Interviewer: The starting design is a nanobody against a DUF493 domain-containing protein from Bacteriovoracales.

Target: MISELEKFKALLDDQYTWPAPYLFKFIVPSTELKTLEGMVEGNKLSEKPSKNGKYTSVSFTSVCNSSDEVIQMYQKVSTIPGILSL

Starting nanobody: EVQLVESGGGLVKPGGSLRLSCAASGRAISDYDMAWFRQAPGKEREFVSAITMSGNIYYADSVKGRFTISRDNAKNSLYLQMNSLRAEDTAVYYCAASSFGIIDLGGGLYPYWGQGTLVTVSS

Co-folded model of the target and the binder:
């Protein structure tokens, strides 16, 4: 049986030829924005607060050398309470 | 691997209610972040609601206050109670699961999907 991570890797490898730019998009509670910023240092972030300021959407493009790097980013940021991906 | 089967769709008049069910088998639903998505004809799939393994709940703005997501780990099932239905709620509704650890509003990070159940809201 193929693990869930191997399924994600296969989908990414089918869509991309590495190294490739990958667009990460997240929505994070604004109280956790600094935590996210610390996890993704070295990237040029686009940040847009929600109307009421409770959430902030964050986008950046990173050149990833493999699907493993994409997966590692998702795994790292998933520790932030309330984070969503787009 | 988990298998998901949706049920409970049907034809309903505006203002009516439906309850959708998603029966899981193969793995315990408690091991997954669960979500509902929908797709109307000619439109992209859109996020409806999610419930995390820890019980945190999310709704799309278009359904807040009208839809309620829940799950029953003992019955290995996910539910969507849909009240005050509108014509724009007409769509095929899909159940999705992921243990990746992040709720993805686009749907691309969900490896497991049901076949869908049709909801038609029409006078």
């Amino acid at each position: 049986m193929i693990s869930e991570l191997e399924k994600f890797k296969a989908l990414l490898d089918d869509q991309y030829t590495w190294p490739a730019p990958y667009l990460f998009k997240f929505i994070v509670p604004s109280t956790e924005l600094k935590t996210l910023e610390g996890m993704v240092e070295g990237n040029k972030l686009s940040e847009k607060p929600s109307k009421n300021g409770k959430y902030t959407s964050v986008s950046f493009t990173s050149v990833c050398n493999s699907s493993d790097e994409v997966i590692q980013m998702y795994q790292k940021v998933s520790t932030i309470p309330g984070i969503l991906s787009l | 691997e988990v298998q998901l089967v949706e049920s409970g769709g049907g034809l309903v008049k505006p203002g009516g209610s439906l309850r959708l069910s998603c029966a899981a088998s193969g793995r315990a639903i408690s091991d997954y972040d669960m979500a509902w998505f929908r797709q109307a004809p000619g439109k992209e799939r859109e996020f409806v609601s999610a419930i995390t393994m820890s019980g945190n709940i999310y709704y799309a703005d278009s359904v807040k206050g009208r839809f309620t997501i829940s799950r029953d780990n003992a019955k290995n099932s996910l539910y969507l109670q849909m009240n005050s239905l509108r014509a724009e709620d007409t769509a095929v509704y899909y159940c999705a699961a992921s243990s990746f650890g992040i709720i993805d509003l686009g749907g691309g990070l969900y490896p497991y999907w049901g076949q869908g159940t049709l909801v038609t809201v029409s006078s």

How does it sit?

Designer: Mostly through CDR3. Every structure and outcome here is a computational prediction, not an assay result. Numbering is sequential along each chain, with no antibody scheme.

The binder's F100, L109 and P111 gather around the target's helical F8, while its I102 lies among the target's F26, Y74 and I83. Binder residues I103 and L105 form backbone hydrogen bonds with S85 in the target's terminal loop.

Interviewer: What does the first trial, I102→Y, do to the binder?

Designer: It is predicted to weaken binding. Isoleucine nestles against the target's F26, Y74 and I83 through S85, whereas the tyrosine variant has no reliable placement. A large, polar-tipped ring may not fit this mostly nonpolar spot.

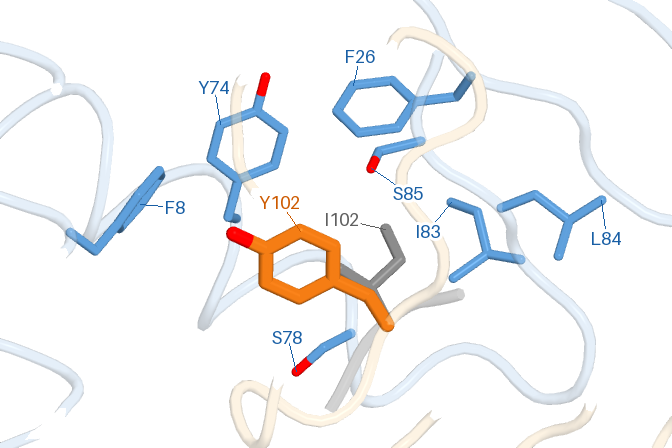
I102→Y, with the old side chain gray, the new one orange and target residues, including F26, Y74 and I83, blue. Dashes in these pictures mark polar contacts in a single prediction; the discussion ignores those that don't recur across predictions.

Interviewer: And Y32→N, in CDR1?

Designer: Predicted affinity is lower. Tyrosine only grazes the target's E4, yet with asparagine the binding arrangement becomes uncertain. So faint a contact doesn't explain the loss.

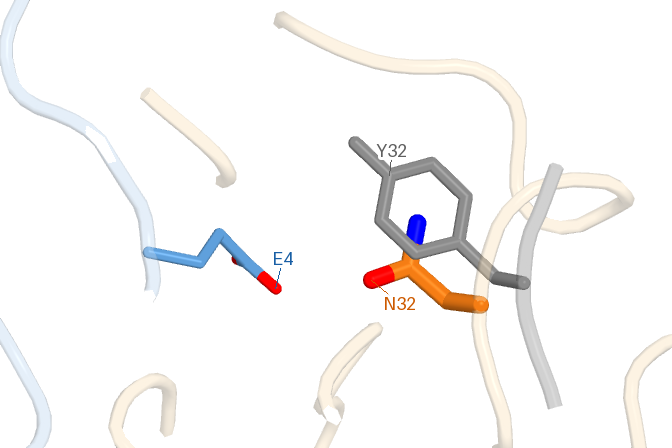
Y32→N beside the target's E4.

Interviewer: What about L109→T, in CDR3?

Designer: That variant is a poorer predicted binder. Leucine rests against the rings of the target's F8 and Y74. Threonine is shorter and polar, so it probably covers them less well, though its own position is unsettled.

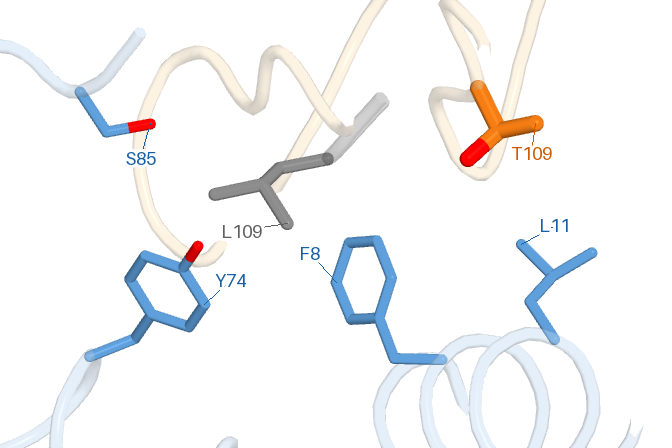
L109→T, overlaid on the earlier design's pose, near the target's F8, L11 and Y74.

Interviewer: How does L109→Y compare with the starting design?

Designer: It too is predicted to bind more weakly. An aromatic ring might seem a natural partner for the target's F8 and Y74, but no dependable arrangement emerges. The space leucine fills may not accept a long, rigid side chain.

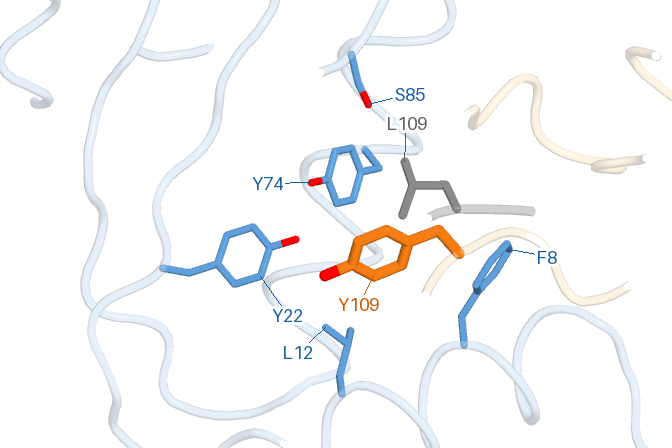
L109→Y, overlaid on the earlier design's pose, near the target's F8, Y22 and Y74.

Interviewer: And L109→V?

Designer: The modelled interface deteriorates again, and the variant cannot be placed with confidence. Valine is nonpolar, but shorter and branched closer to the backbone. Together, these substitutions suggest that the target's F8 and Y74 need leucine's reach and shape as well as its oily surface.

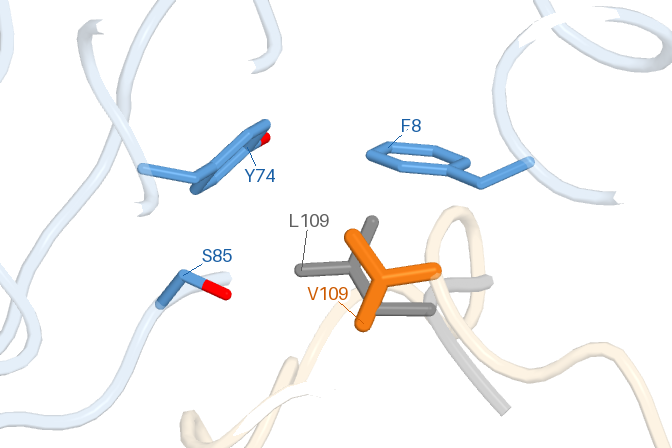
L109→V with the target's F8, Y74 and S85.

Interviewer: What happens with D104→Q, also in CDR3?

Designer: Predicted affinity is lower. Aspartate hydrogen-bonds to the target's S85, between the binder residues that grip the backbone there. Glutamine can hydrogen-bond too, but is longer and neutral, and the variant's pose is uncertain. Length or charge may matter.

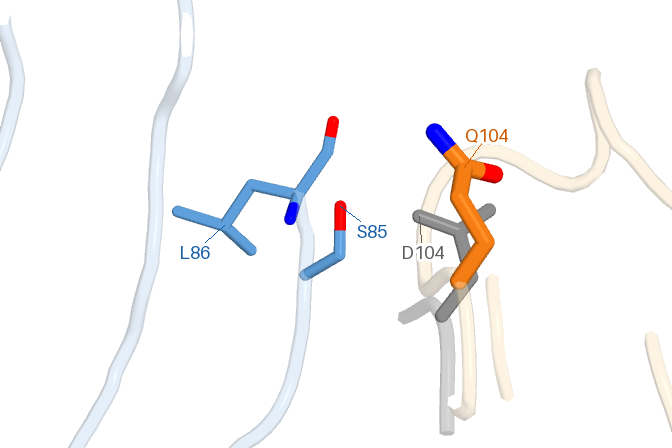
D104→Q beside the target's S85 and L86.

Interviewer: And D104→H?

Designer: It is also predicted to weaken binding, so the starting sequence remains the best design so far. No trustworthy pose shows what replaces the bond to the target's S85. Both results fit a preference for a short, negatively charged hydrogen-bond acceptor, without separating size from charge.

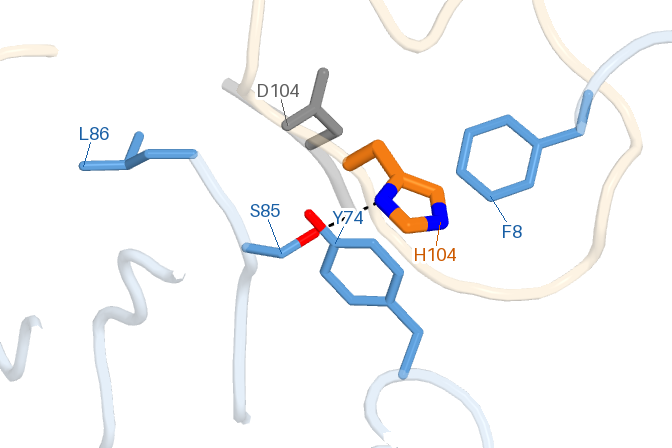
D104→H with the target's F8, Y74, S85 and L86.

Interviewer: What about S99→A, in CDR3?

Designer: This variant is predicted to bind more tightly, and becomes the best design so far. Serine hydrogen-bonds to the target's E4, while alanine only brushes it, so the contacts alone don't explain the gain. Perhaps that bond fails to repay the cost of pulling its polar partners away from water.

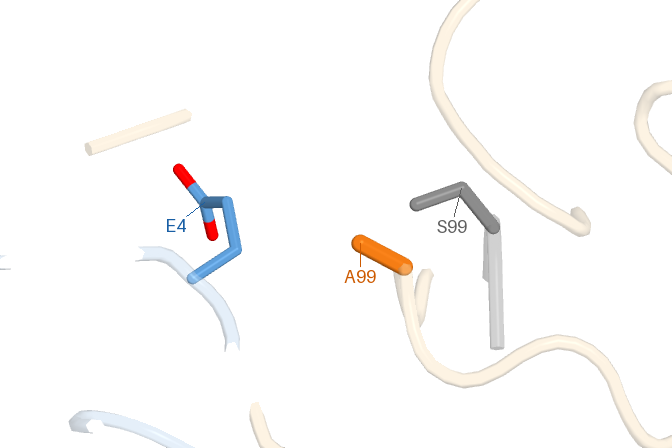
S99→A beside the target's E4.

Interviewer: With A99 kept, what does I102→D do?

Designer: Predicted affinity is far lower. Isoleucine lies against the target's F26, Y74, I83 and S85, and the aspartate variant finds no convincing fit. Burying a charge among nonpolar groups is generally costly. Taken with the tyrosine trial, this suggests a need for a moderately sized hydrophobic residue, and I102 stays.

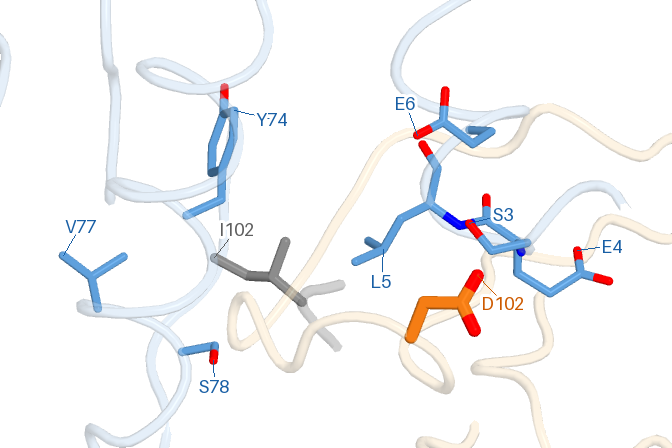
I102→D, overlaid on the earlier design's pose, with target residues including Y74, V77 and S78.

Interviewer: And F100→L, in the same loop?

Designer: The modelled interface improves greatly, and the change is carried forward. In the A99 design, phenylalanine contacts the target's L5, F8 and I71. Leucine keeps those partners and also meets Y74. Its smaller, branched side chain probably settles between these helical residues more comfortably than a flat ring.

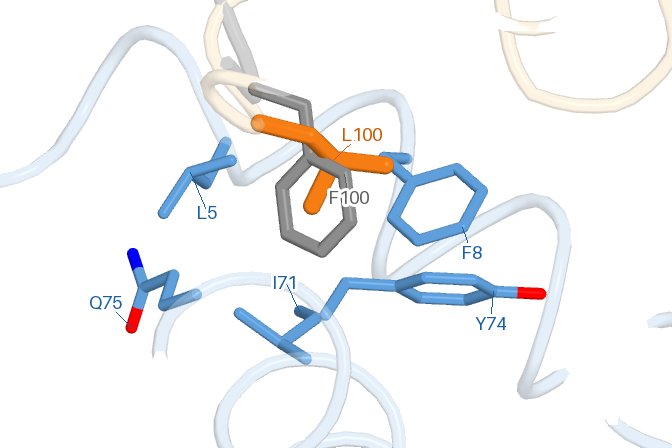
F100→L among the target's L5, F8, I71 and Y74.

Interviewer: What comes of S98→L, near the start of CDR3?

Designer: It is predicted to strengthen binding, and joins A99 and L100 in the best design so far. Serine has no consistent partner, whereas leucine reaches the target's F8. Covering more of that ring plausibly supplies the gain. Meanwhile, the binder's R27 trades a salt bridge with the target's E4 for a hydrogen bond to neighbouring S3.

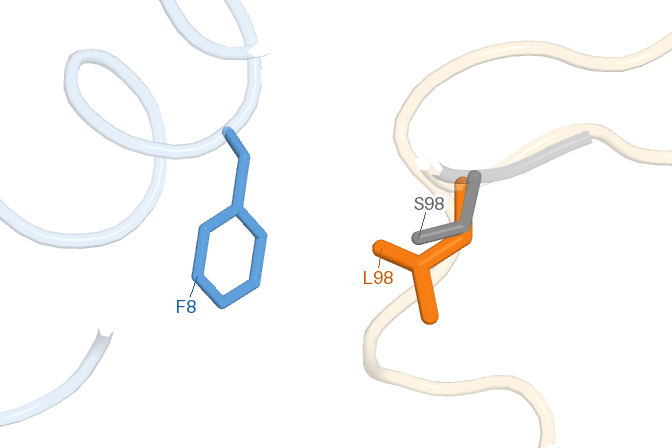
S98→L beside the target's F8.

Interviewer: And P111→W, toward the other end of CDR3?

Designer: That makes a far poorer predicted binder, so proline stays. It sits against the target's K7 and F8, with its backbone hydrogen-bonded to K7. The tryptophan variant has no well-defined pose. Its bulk may crowd the helix, and losing proline's rigidity may loosen the binder's loop.

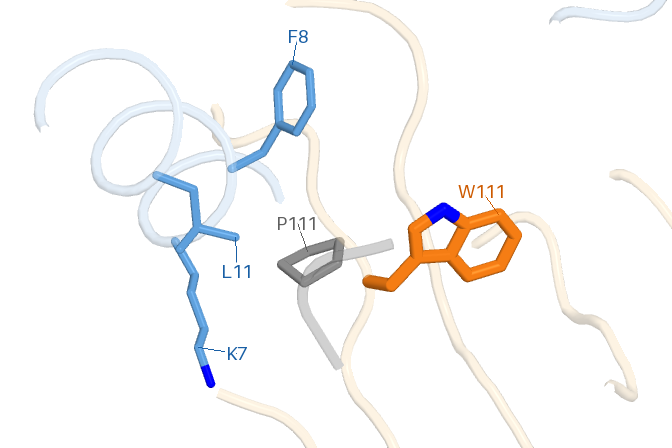
P111→W, overlaid on the earlier design's pose, near the target's K7, F8 and L11.

Interviewer: What does the charge reversal R27→E do in CDR1?

Designer: Predicted affinity is about the same, and the change is not kept. Arginine's hydrogen bond to the target's S3 disappears, and glutamate lies near the target's similarly charged E4. The binder's P111 also loses its backbone bond to the target's K7. All this looks unfavorable, so these polar contacts may contribute little overall.

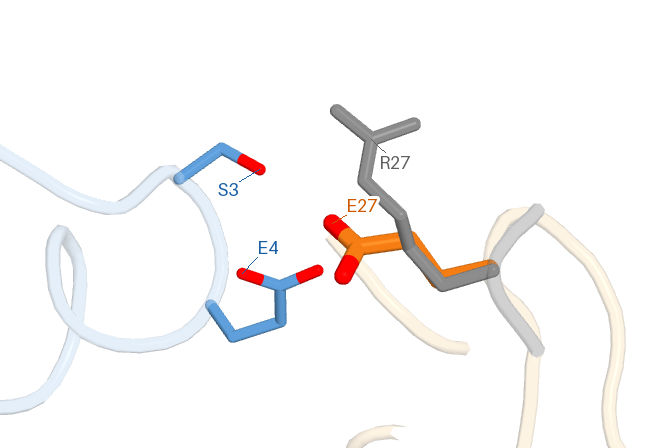
R27→E near the target's S3 and E4.

Interviewer: And Y58→W, in CDR2?

Designer: Predicted binding is essentially unchanged, so tyrosine remains. Either ring leans on the target's L84, and tryptophan also reaches the target's Y55. That extra contact apparently brings no net benefit.

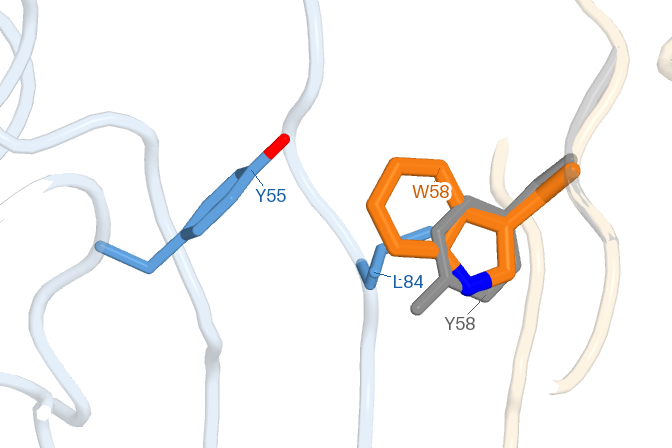
Y58→W beside the target's Y55 and L84.

Interviewer: Back in CDR3, what about L100→M?

Designer: It is predicted to bind much more weakly, and leucine is retained. Methionine still meets the target's F8, I71 and Y74, and adds a backbone hydrogen bond to its S78, but loses its L5. Phenylalanine touches L5 and also trails leucine, so that contact cannot be the whole story. Leucine's compact branching probably fits better than either a ring or a flexible chain.

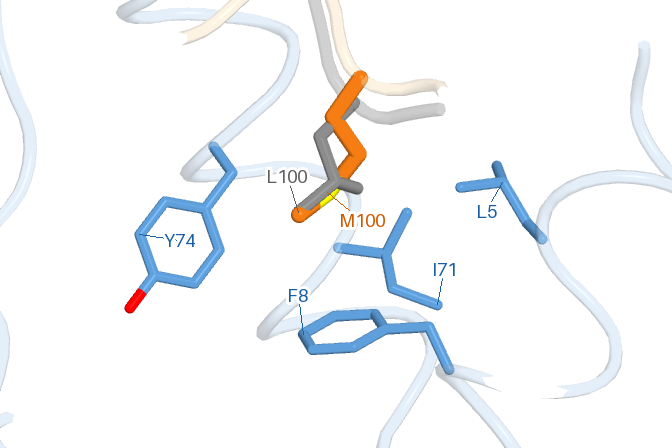
L100→M among the target's L5, F8, I71 and Y74.

Interviewer: And P111→L?

Designer: The modelled interface deteriorates, and the change is dropped. Leucine keeps the target's F8 but loses both the packing and the backbone bond with its K7, while the binder's L100 parts from the target's I71. Around the target's E4 things look better: the binder's R27 gains a salt bridge, its Y32 and Y112 gain hydrogen bonds, and its D31 no longer holds a like charge nearby. Those gains apparently don't compensate. As with tryptophan, a likely reading is that proline holds the loop in shape for packing.

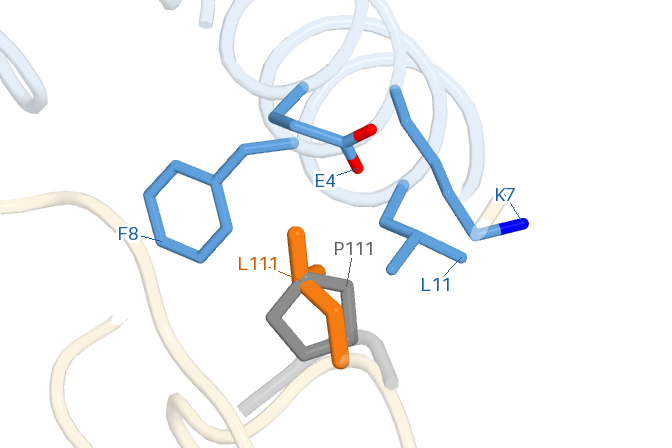
P111→L with the target's E4, K7, F8 and L11.

Interviewer: Which design ranks highest overall?

Designer: The one carrying S98→L + S99→A + F100→L. It is predicted to bind far more tightly than the start, and its interface is modelled with confidence.

Final nanobody: EVQLVESGGGLVKPGGSLRLSCAASGRAISDYDMAWFRQAPGKEREFVSAITMSGNIYYADSVKGRFTISRDNAKNSLYLQMNSLRAEDTAVYYCAALALGIIDLGGGLYPYWGQGTLVTVSS

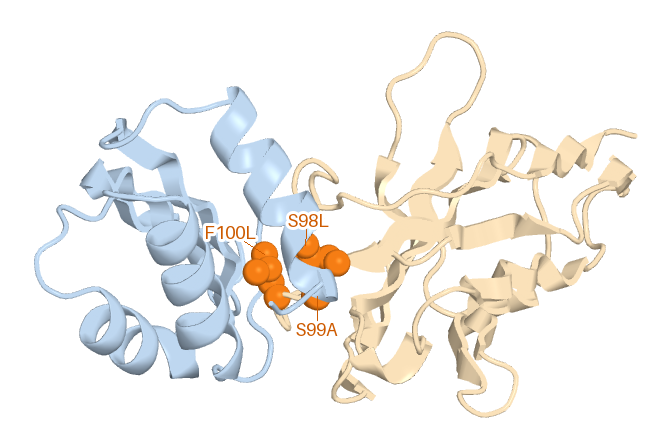
The whole final complex, with the target pale blue, the binder pale orange and the side chains of S98→L + S99→A + F100→L as orange spheres.

Interviewer: So what does this target want from a binder?

Designer: The predictions favor closely fitted aliphatic side chains around the target's F8 and Y74. On the binder, that means leucine at 98, 100 and 109, isoleucine at 102, and alanine over serine at 99. They also favor proline at 111 against the target's K7 and F8. At the target's S85, the preferred design keeps the backbone bonds from binder positions 103 and 105, with aspartate at 104.

They argue against charge or a large ring at binder position 102, shorter or aromatic residues at 109, phenylalanine or methionine at 100, glutamine or histidine at 104, and bulky replacements for P111. Tyrosine is preferred to asparagine at 32, for unclear reasons. Extra polar bonds to the target's E4 are no reliable route to higher predicted affinity, and the shape of the nonpolar fit appears to matter more.